# Mutating a minibinder against an IrrE N-terminal-like domain

Our target, a bacterial IrrE N-terminal-like domain-containing protein: MAKRLTMRAVDYARKLFQYIPMDTPPVRLTPLLEKFDIKLYYEDFRSIDGIAIKSPKVSVIVVNKNLPLTRQRFTIAHEFGHLIMPHKSDFYVCYPGRNKLMERDANKFAAEILMPQPIMALLWDKYESNYQNRVDVIAGILKVSKSALRARIRELRLK

Our starting binder, 63 residues long: GLRLFFSGDDLDDEEQYRIVLSILRILIRIFSRNSGKFSPDVREEFESIIQQLKEDVNELRNR

Structure prediction before any mutation:
């Protein structure tokens, strides 16, 4: 039986905000991964966006280098979630699409890391008068897809 | 084997084989390119991961 999370996925991500400058979007993933001694590689995959590998002395993320930048960033944050949030085993490999609960939590973690509520609040307010392009501009600043940003706006109930 | 890949997944053996083989090939490539930069502990651990995946590929092939 897998060990249940002691906190919500969003809470694990929010603990990392101490390492994320909230005034200089986009969130920089490389320095964050280096803080946790996680090795990041870009490689060709044919059908997989990325993987996470954890062992006692090694933590690795491999992301598909053929993906668009926004999808690469989300994939990296997603796999980082798999490495940060507790697992039963000291040795595991995670790939997308198998354990729906774990994948849902990793997606929530990724959204919190890439689109932190404080940064979202500031950007949403700053571009209030950009009626036609508000989503496009903010998605570009955060380096996330418009689809991910729209989902985040709904989640945070921004008007 | 790898606990998260091989327990309770909906993939058939052929799909699992293809995925694990792809991961193995990628890790061998990463190791080949970077092993000179690894500390001895990291190198040994990386080799252990690769060896475990080779065993997993072999097991999946024989199903």
């Amino acid at each position: 039986m897998a060990k249940r999370l002691t906190m919500r996925a969003v809470d694990y991500a929010r603990k990392l905000f101490q390492y994320i400058p909230m005034d200089t979007p986009p969130v920089r993933l490389t320095p964050l991964l280096e803080k946790f001694d996680i090795k990041l590689y870009y490689e060709d995959f044919r059908s997989i966006d990325g993987i996470a590998i954890k062992s006692p002395k090694v933590s690795v993320i491999v992301v598909n280098k053929n993906l668009p930048l926004t999808r690469q960033r989300f994939t990296i944050a997603h796999e980082f979630g798999h490495l940060i949030m507790p697992h039963k085993s000291d040795f595991y490999v995670c790939y997308p699409g198998r354990n729906k609960l774990m994948e849902r939590d990793a997606n929530k973690f990724a959204a919190e890391i890439l689109m932190p509520q404080p940064i979202m609040a500031l950007l949403w307010d700053k571009y209030e008068s950009n009626y036609q392009n508000r989503v496009d501009v903010i998605a570009g600043i955060l380096k996330v897809s418009k689809s991910a940003l729209r989902a985040r706006i709904r989640e945070l109930r921004l008007k | 084997g790898l606990r998260l890949f091989f327990s309770g997944d909906d993939l058939d053996d052929e799909e699992q084989y293809r995925i694990v083989l792809s991961i193995l090939r990628i890790l061998i490539r990463i190791f080949s390119r970077n092993s000179g930069k690894f500390s001895p502990d990291v190198r040994e651990e990386f080799e252990s991961i690769i060896q475990q995946l080779k065993e997993d590929v072999n097991e999946l092939r024989n199903r």

The binder's two helices lay across a largely hydrophobic target surface that included Tyr41, Phe45, Ile51, Ile53 and Val58, while its short strand met the target's strand at Phe91 to Val93. Every structure and outcome here was computed, with no affinity measurements behind it. Each design was compared with the parent sequence, meaning the best one so far.

## I30L

We began in the binder's first helix, where Ile30 rested on the target's Tyr41, Glu43 and Val62. The predicted effect of I30L was very unfavorable for binding. No reliable pose emerged, so we can only infer that this spot suited isoleucine's particular branching.

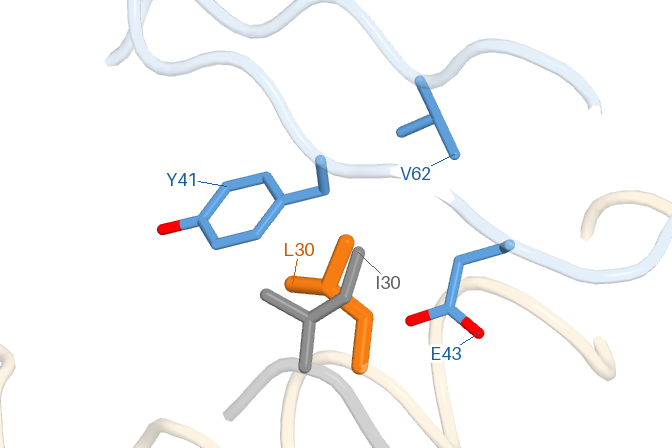
I30L by the target's Tyr41, Glu43 and Val62, with the old side chain gray, the new one orange and target residues blue. Dashes in these pictures mark polar contacts in a single prediction; the description keeps to bonds found in a majority of the models.

## F5Y and I26V

The binder's strand residue Phe5 touched the target's Val93, and its helical Ile26 touched Glu43 and Phe45. The double mutant was predicted to associate more readily and became the parent sequence.

Val26 kept the same partners. Tyr5 made backbone hydrogen bonds with the target's Phe91 and Val93, lay against Tyr92, Met102 and Glu103, and hydrogen-bonded to Glu103. Its added hydroxyl offers a tempting explanation, but neither mutation was tested alone.

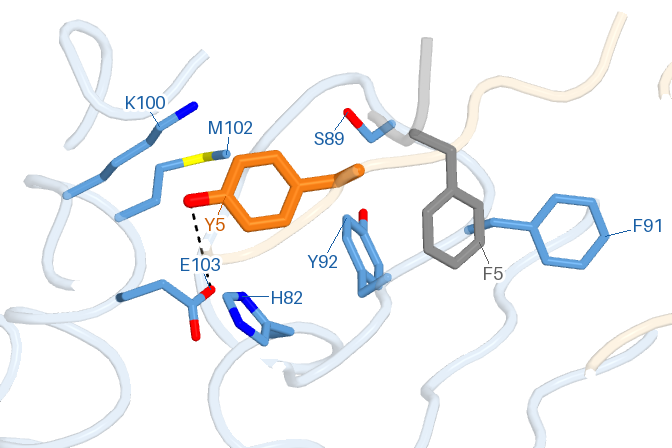
F5Y among target residues including Phe91, Tyr92, Met102 and Glu103.

## L2F and D9S

In the binder's loops, Leu2 contacted the target's Asp90 and Phe91, and Asp9 contacted Arg98. With both mutations in place, the modelled binder appeared to match the parent sequence, which we kept. Phe2 still met Phe91, while Ser9 only grazed Tyr95 and Gly97.

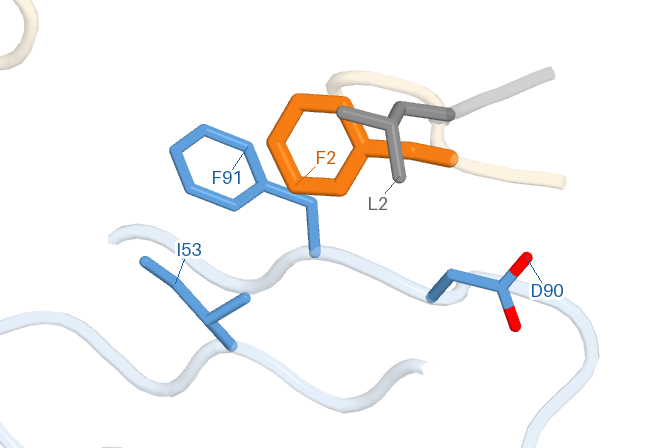
L2F near the target's Ile53, Asp90 and Phe91.

## L4Y

Leu4, in the binder's strand, now leaned on the target's Phe91. L4Y was predicted to help binding and was carried forward. Tyr4 kept that partner, perhaps offering a broader, aromatic surface. The binder's Arg3 also gained a backbone hydrogen bond to Asp90, and Tyr5 reached His82 and Lys100.

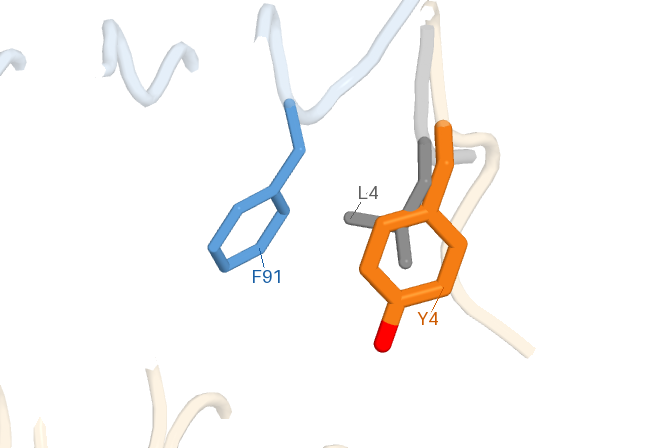
L4Y beside the target's Phe91.

## S22P

Ser22, in the binder's first helix, only brushed the target's Phe45 and Ile48. S22P looked likely to leave predicted affinity about unchanged and was set aside. Pro22 skimmed Phe45, and binder contacts with Tyr95 and Lys100 reshuffled. Proline usually strains a helix, yet no cost was evident.

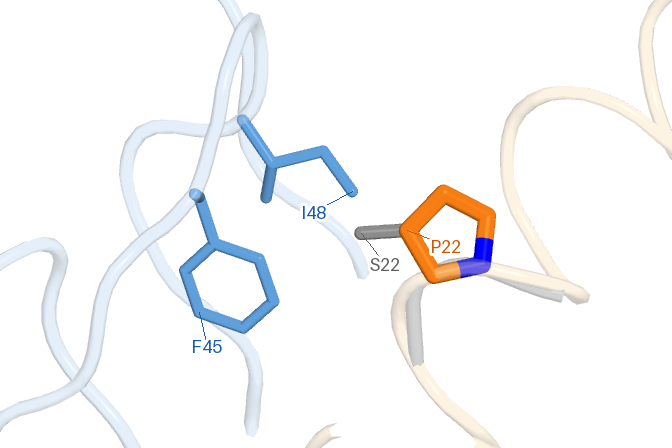
S22P near the target's Phe45 and Ile48.

## L2E

The binder's Leu2 sat against the target's Phe91. With L2E, the predicted hold on the target was firmer, giving a new parent sequence. Glu2 formed a backbone hydrogen bond to Ser89, and neighboring Arg3 settled against Phe91. A polar residue may have let this end of the chain lie better along the target.

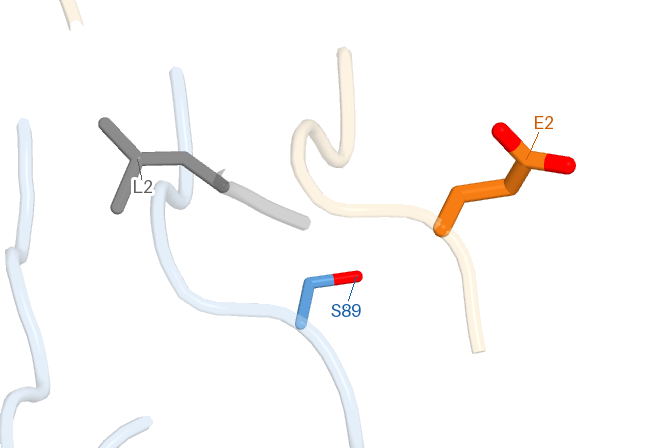
L2E by the target's Ser89, with the old binder laid onto the new pose.

## R3V and F46W

The binder's Arg3 lay against the target's Asp90 and Phe91, pairing backbones with both; Phe46, in its second helix, covered Val58 and Val60. Together, these mutations were computed to be unfavorable for binding.

Val3 touched Val93 instead, and Trp46 kept only Val58. The binder's Tyr4 took up backbone pairing with Val93 as Tyr5 lost its pairing with Phe91, suggesting that the strand had slipped. This design alone could not apportion blame.

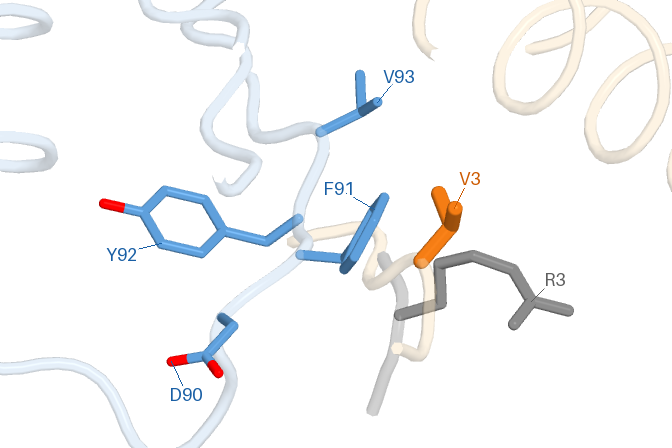
R3V near the target's Asp90, Phe91, Tyr92 and Val93.

## E2H

The binder's Glu2 had its backbone hydrogen bond to the target's Ser89. The E2H variant was expected to associate about as readily as the parent sequence, which stayed. His2 retained the bond, so the negative charge seemed dispensable.

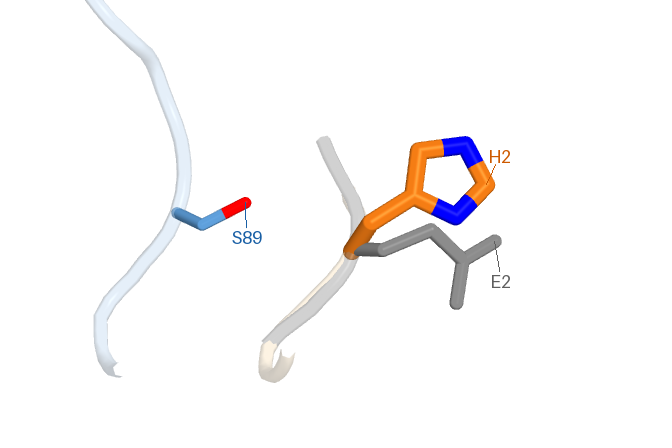
E2H beside the target's Ser89.

## R3V and Y4L

The binder's Arg3 paired with the target's Asp90 and Phe91, and Tyr4 rested on Phe91. With both replaced, the modelled binder fell far short of the parent sequence. Val3 and Leu4 made only glancing contacts, and the backbone bonds from Glu2 to Ser89 and from Tyr5 to Phe91 disappeared. The strand's anchoring had apparently loosened.

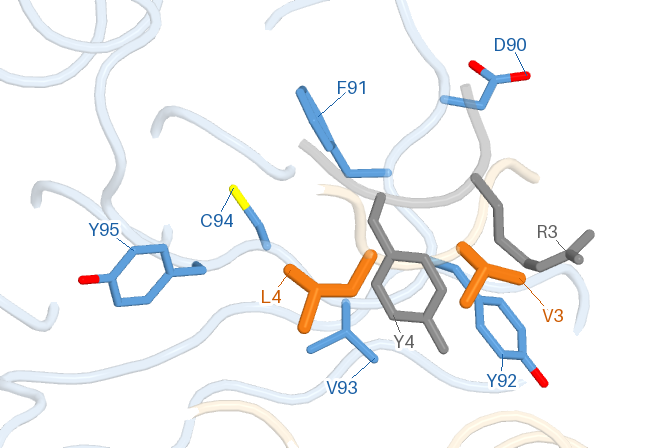
R3V and Y4L along the target's Asp90 to Tyr95.

## F46W

The binder's Phe46 spanned the target's Val58 and Val60. On its own, F46W was predicted to hurt binding. Trp46 traded Val60 for Tyr41, and the binder's strand lost backbone bonds to Asp90 and Phe91. The larger ring may have displaced the binder enough to disturb that pairing.

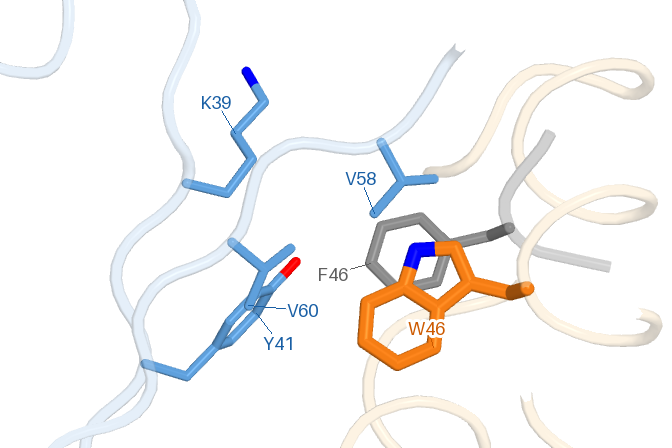
F46W among the target's Lys39, Tyr41, Val58 and Val60.

## R18E

Arg18, in the binder's first helix, had no lasting contact with the target. R18E registered as making little difference to predicted affinity and was not kept. Glu18 found no steady partner either, which probably explains why reversing the charge was tolerated.

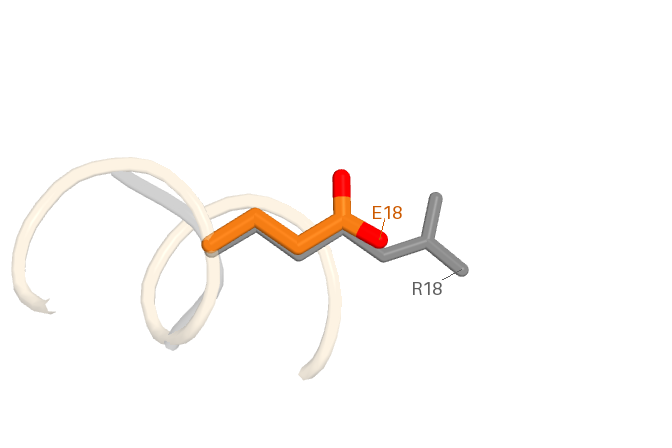
R18E, with no target residue close enough to draw.

## R3V

Here only the binder's Arg3, partner of the target's Asp90 and Phe91, was replaced. Judged against the parent sequence, the predicted hold was looser. Val3 merely skimmed Phe91 to Val93, and the binder's Glu2 and Tyr4 lost Ser89 and Phe91, respectively.

Arginine's long, flexible side chain probably helped seat the backbone. Adding Y4L earlier had deepened the predicted loss, again favoring tyrosine at position 4.

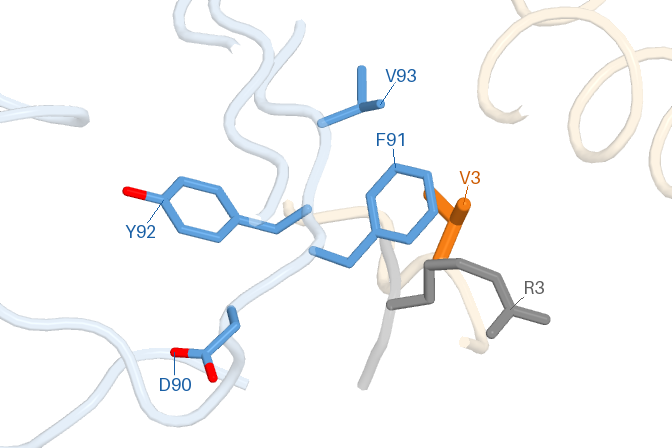
R3V by the target's Asp90, Phe91, Tyr92 and Val93.

## E2Q

We returned to the binder's Glu2, hydrogen-bonded to the target's Ser89. The computed effect of E2Q was neutral for binding, so glutamate stayed. Gln2 made the same backbone bond, as histidine had, suggesting that polarity mattered more than charge.

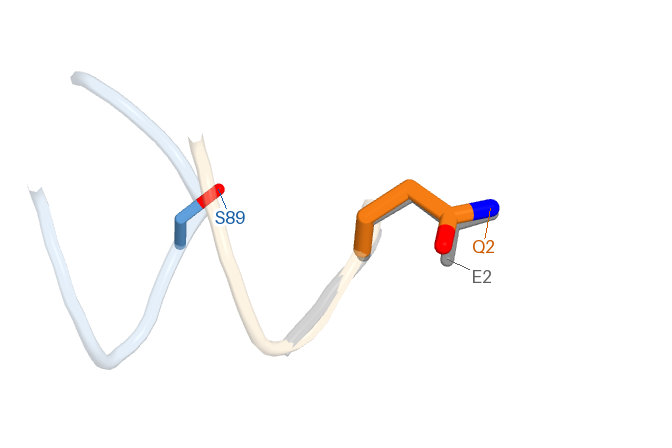
E2Q beside the target's Ser89.

## D9G

The binder's loop residue Asp9 by now only grazed the target's Tyr95. The D9G variant was predicted to associate about as readily as the parent sequence and was not adopted. Gly9 lightly touched Tyr95 and Arg98; the aspartate side chain had apparently contributed little.

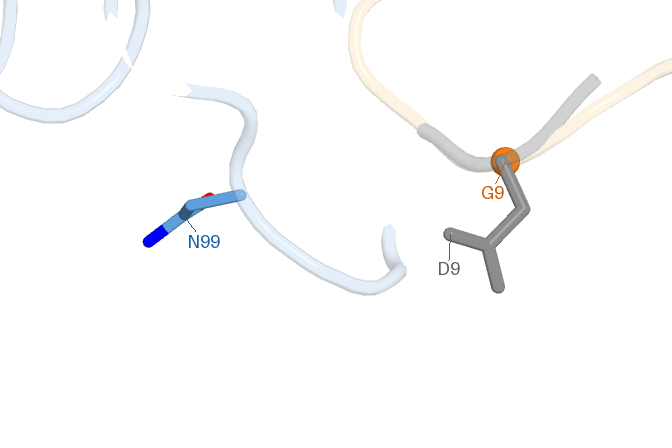
D9G near the target's Asn99.

## V42K

Val42, in the binder's second helix, nestled against the target's Lys39 and Val58. With V42K in place, the modelled binder badly underperformed the parent sequence. Lys42 found no stable contact, and the binder's Phe46 lost Val58 and Val60. A long, positive side chain probably fitted poorly between a valine and another lysine.

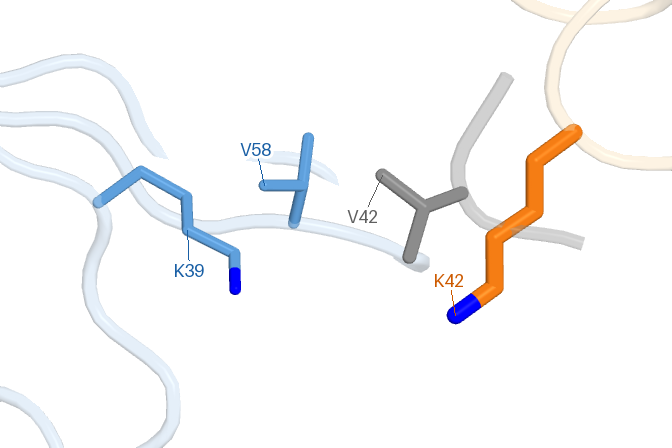
V42K near the target's Lys39 and Val58.

## R29E and R33E

Arg29 and Arg33, a turn apart on the binder's first helix, both formed salt bridges with the target's Glu43. The double mutation was predicted to hurt binding severely. Both glutamates sat near Glu43, presumably replacing attraction with repulsion, and Arg3 lost its backbone pairing. The two mutations' shares could not be separated.

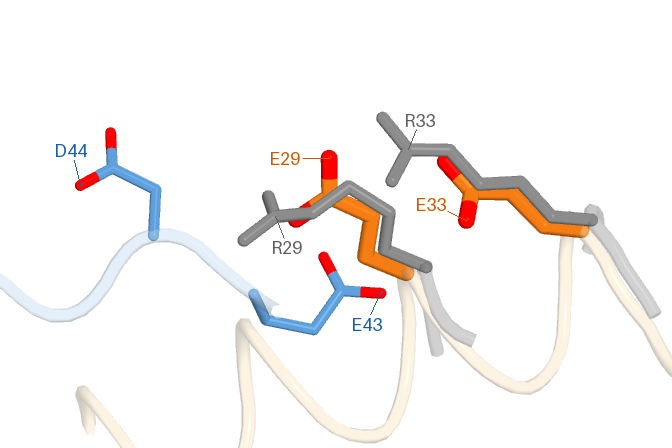
R29E and R33E near the target's Glu43 and Asp44.

## R3Y

The binder's Arg3 held its backbone against the target's Asp90 and Phe91. R3Y signalled a large loss of predicted affinity. Tyr3 met Pro56 instead, while Tyr5 lost His82, Lys100 and its hydrogen bond to Glu103. Like valine, tyrosine seemed unable to keep this segment seated.

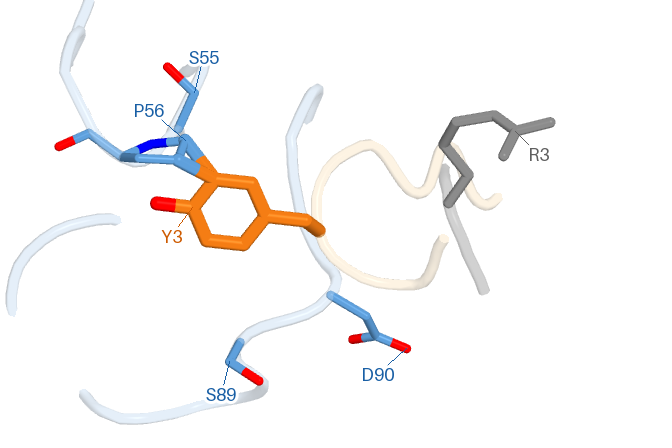
R3Y with the target's Ser55, Pro56, Ser89 and Asp90, the old binder laid onto the new pose.

## The best design

The best design carried L2E, L4Y, F5Y and I26V. It was predicted to bind far better than the starting binder, with a confidently modelled interface.

Its sequence: GERYYFSGDDLDDEEQYRIVLSILRVLIRIFSRNSGKFSPDVREEFESIIQQLKEDVNELRNR

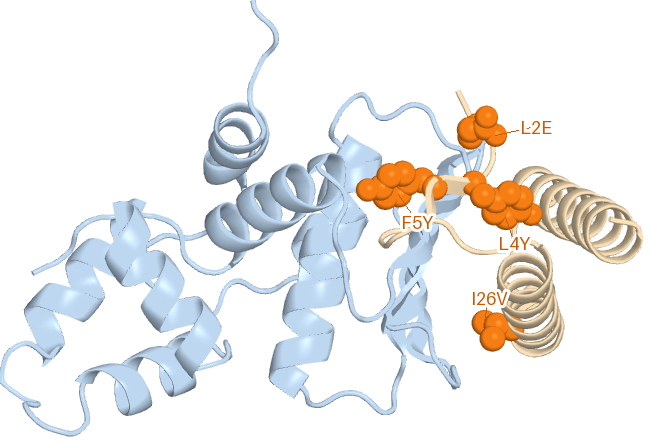
The final complex, target pale blue and binder pale orange, with side chains that differ from the start as orange spheres.

## What this target wants

The predictions favored a binder that paired its backbone with the target's Asp90, Phe91 and Val93. That went with a polar residue at binder position 2, arginine at 3, tyrosine at 4 against Phe91, and tyrosine at 5 reaching Glu103, although F5Y was only tested alongside I26V.

On the binder's helices, they favored closely fitted hydrophobic side chains: Ile30 against the target's Tyr41 and Val62, Val42 against Val58, and Phe46 over Val58 and Val60. They also favored keeping positive Arg29 and Arg33 opposite Glu43. Binder positions 9, 18 and 22 tolerated the substitutions tried.

The predictions argued against valine or tyrosine at binder position 3, leucine at 30, lysine at 42, tryptophan at 46, and a pair of negative charges facing the target's Glu43.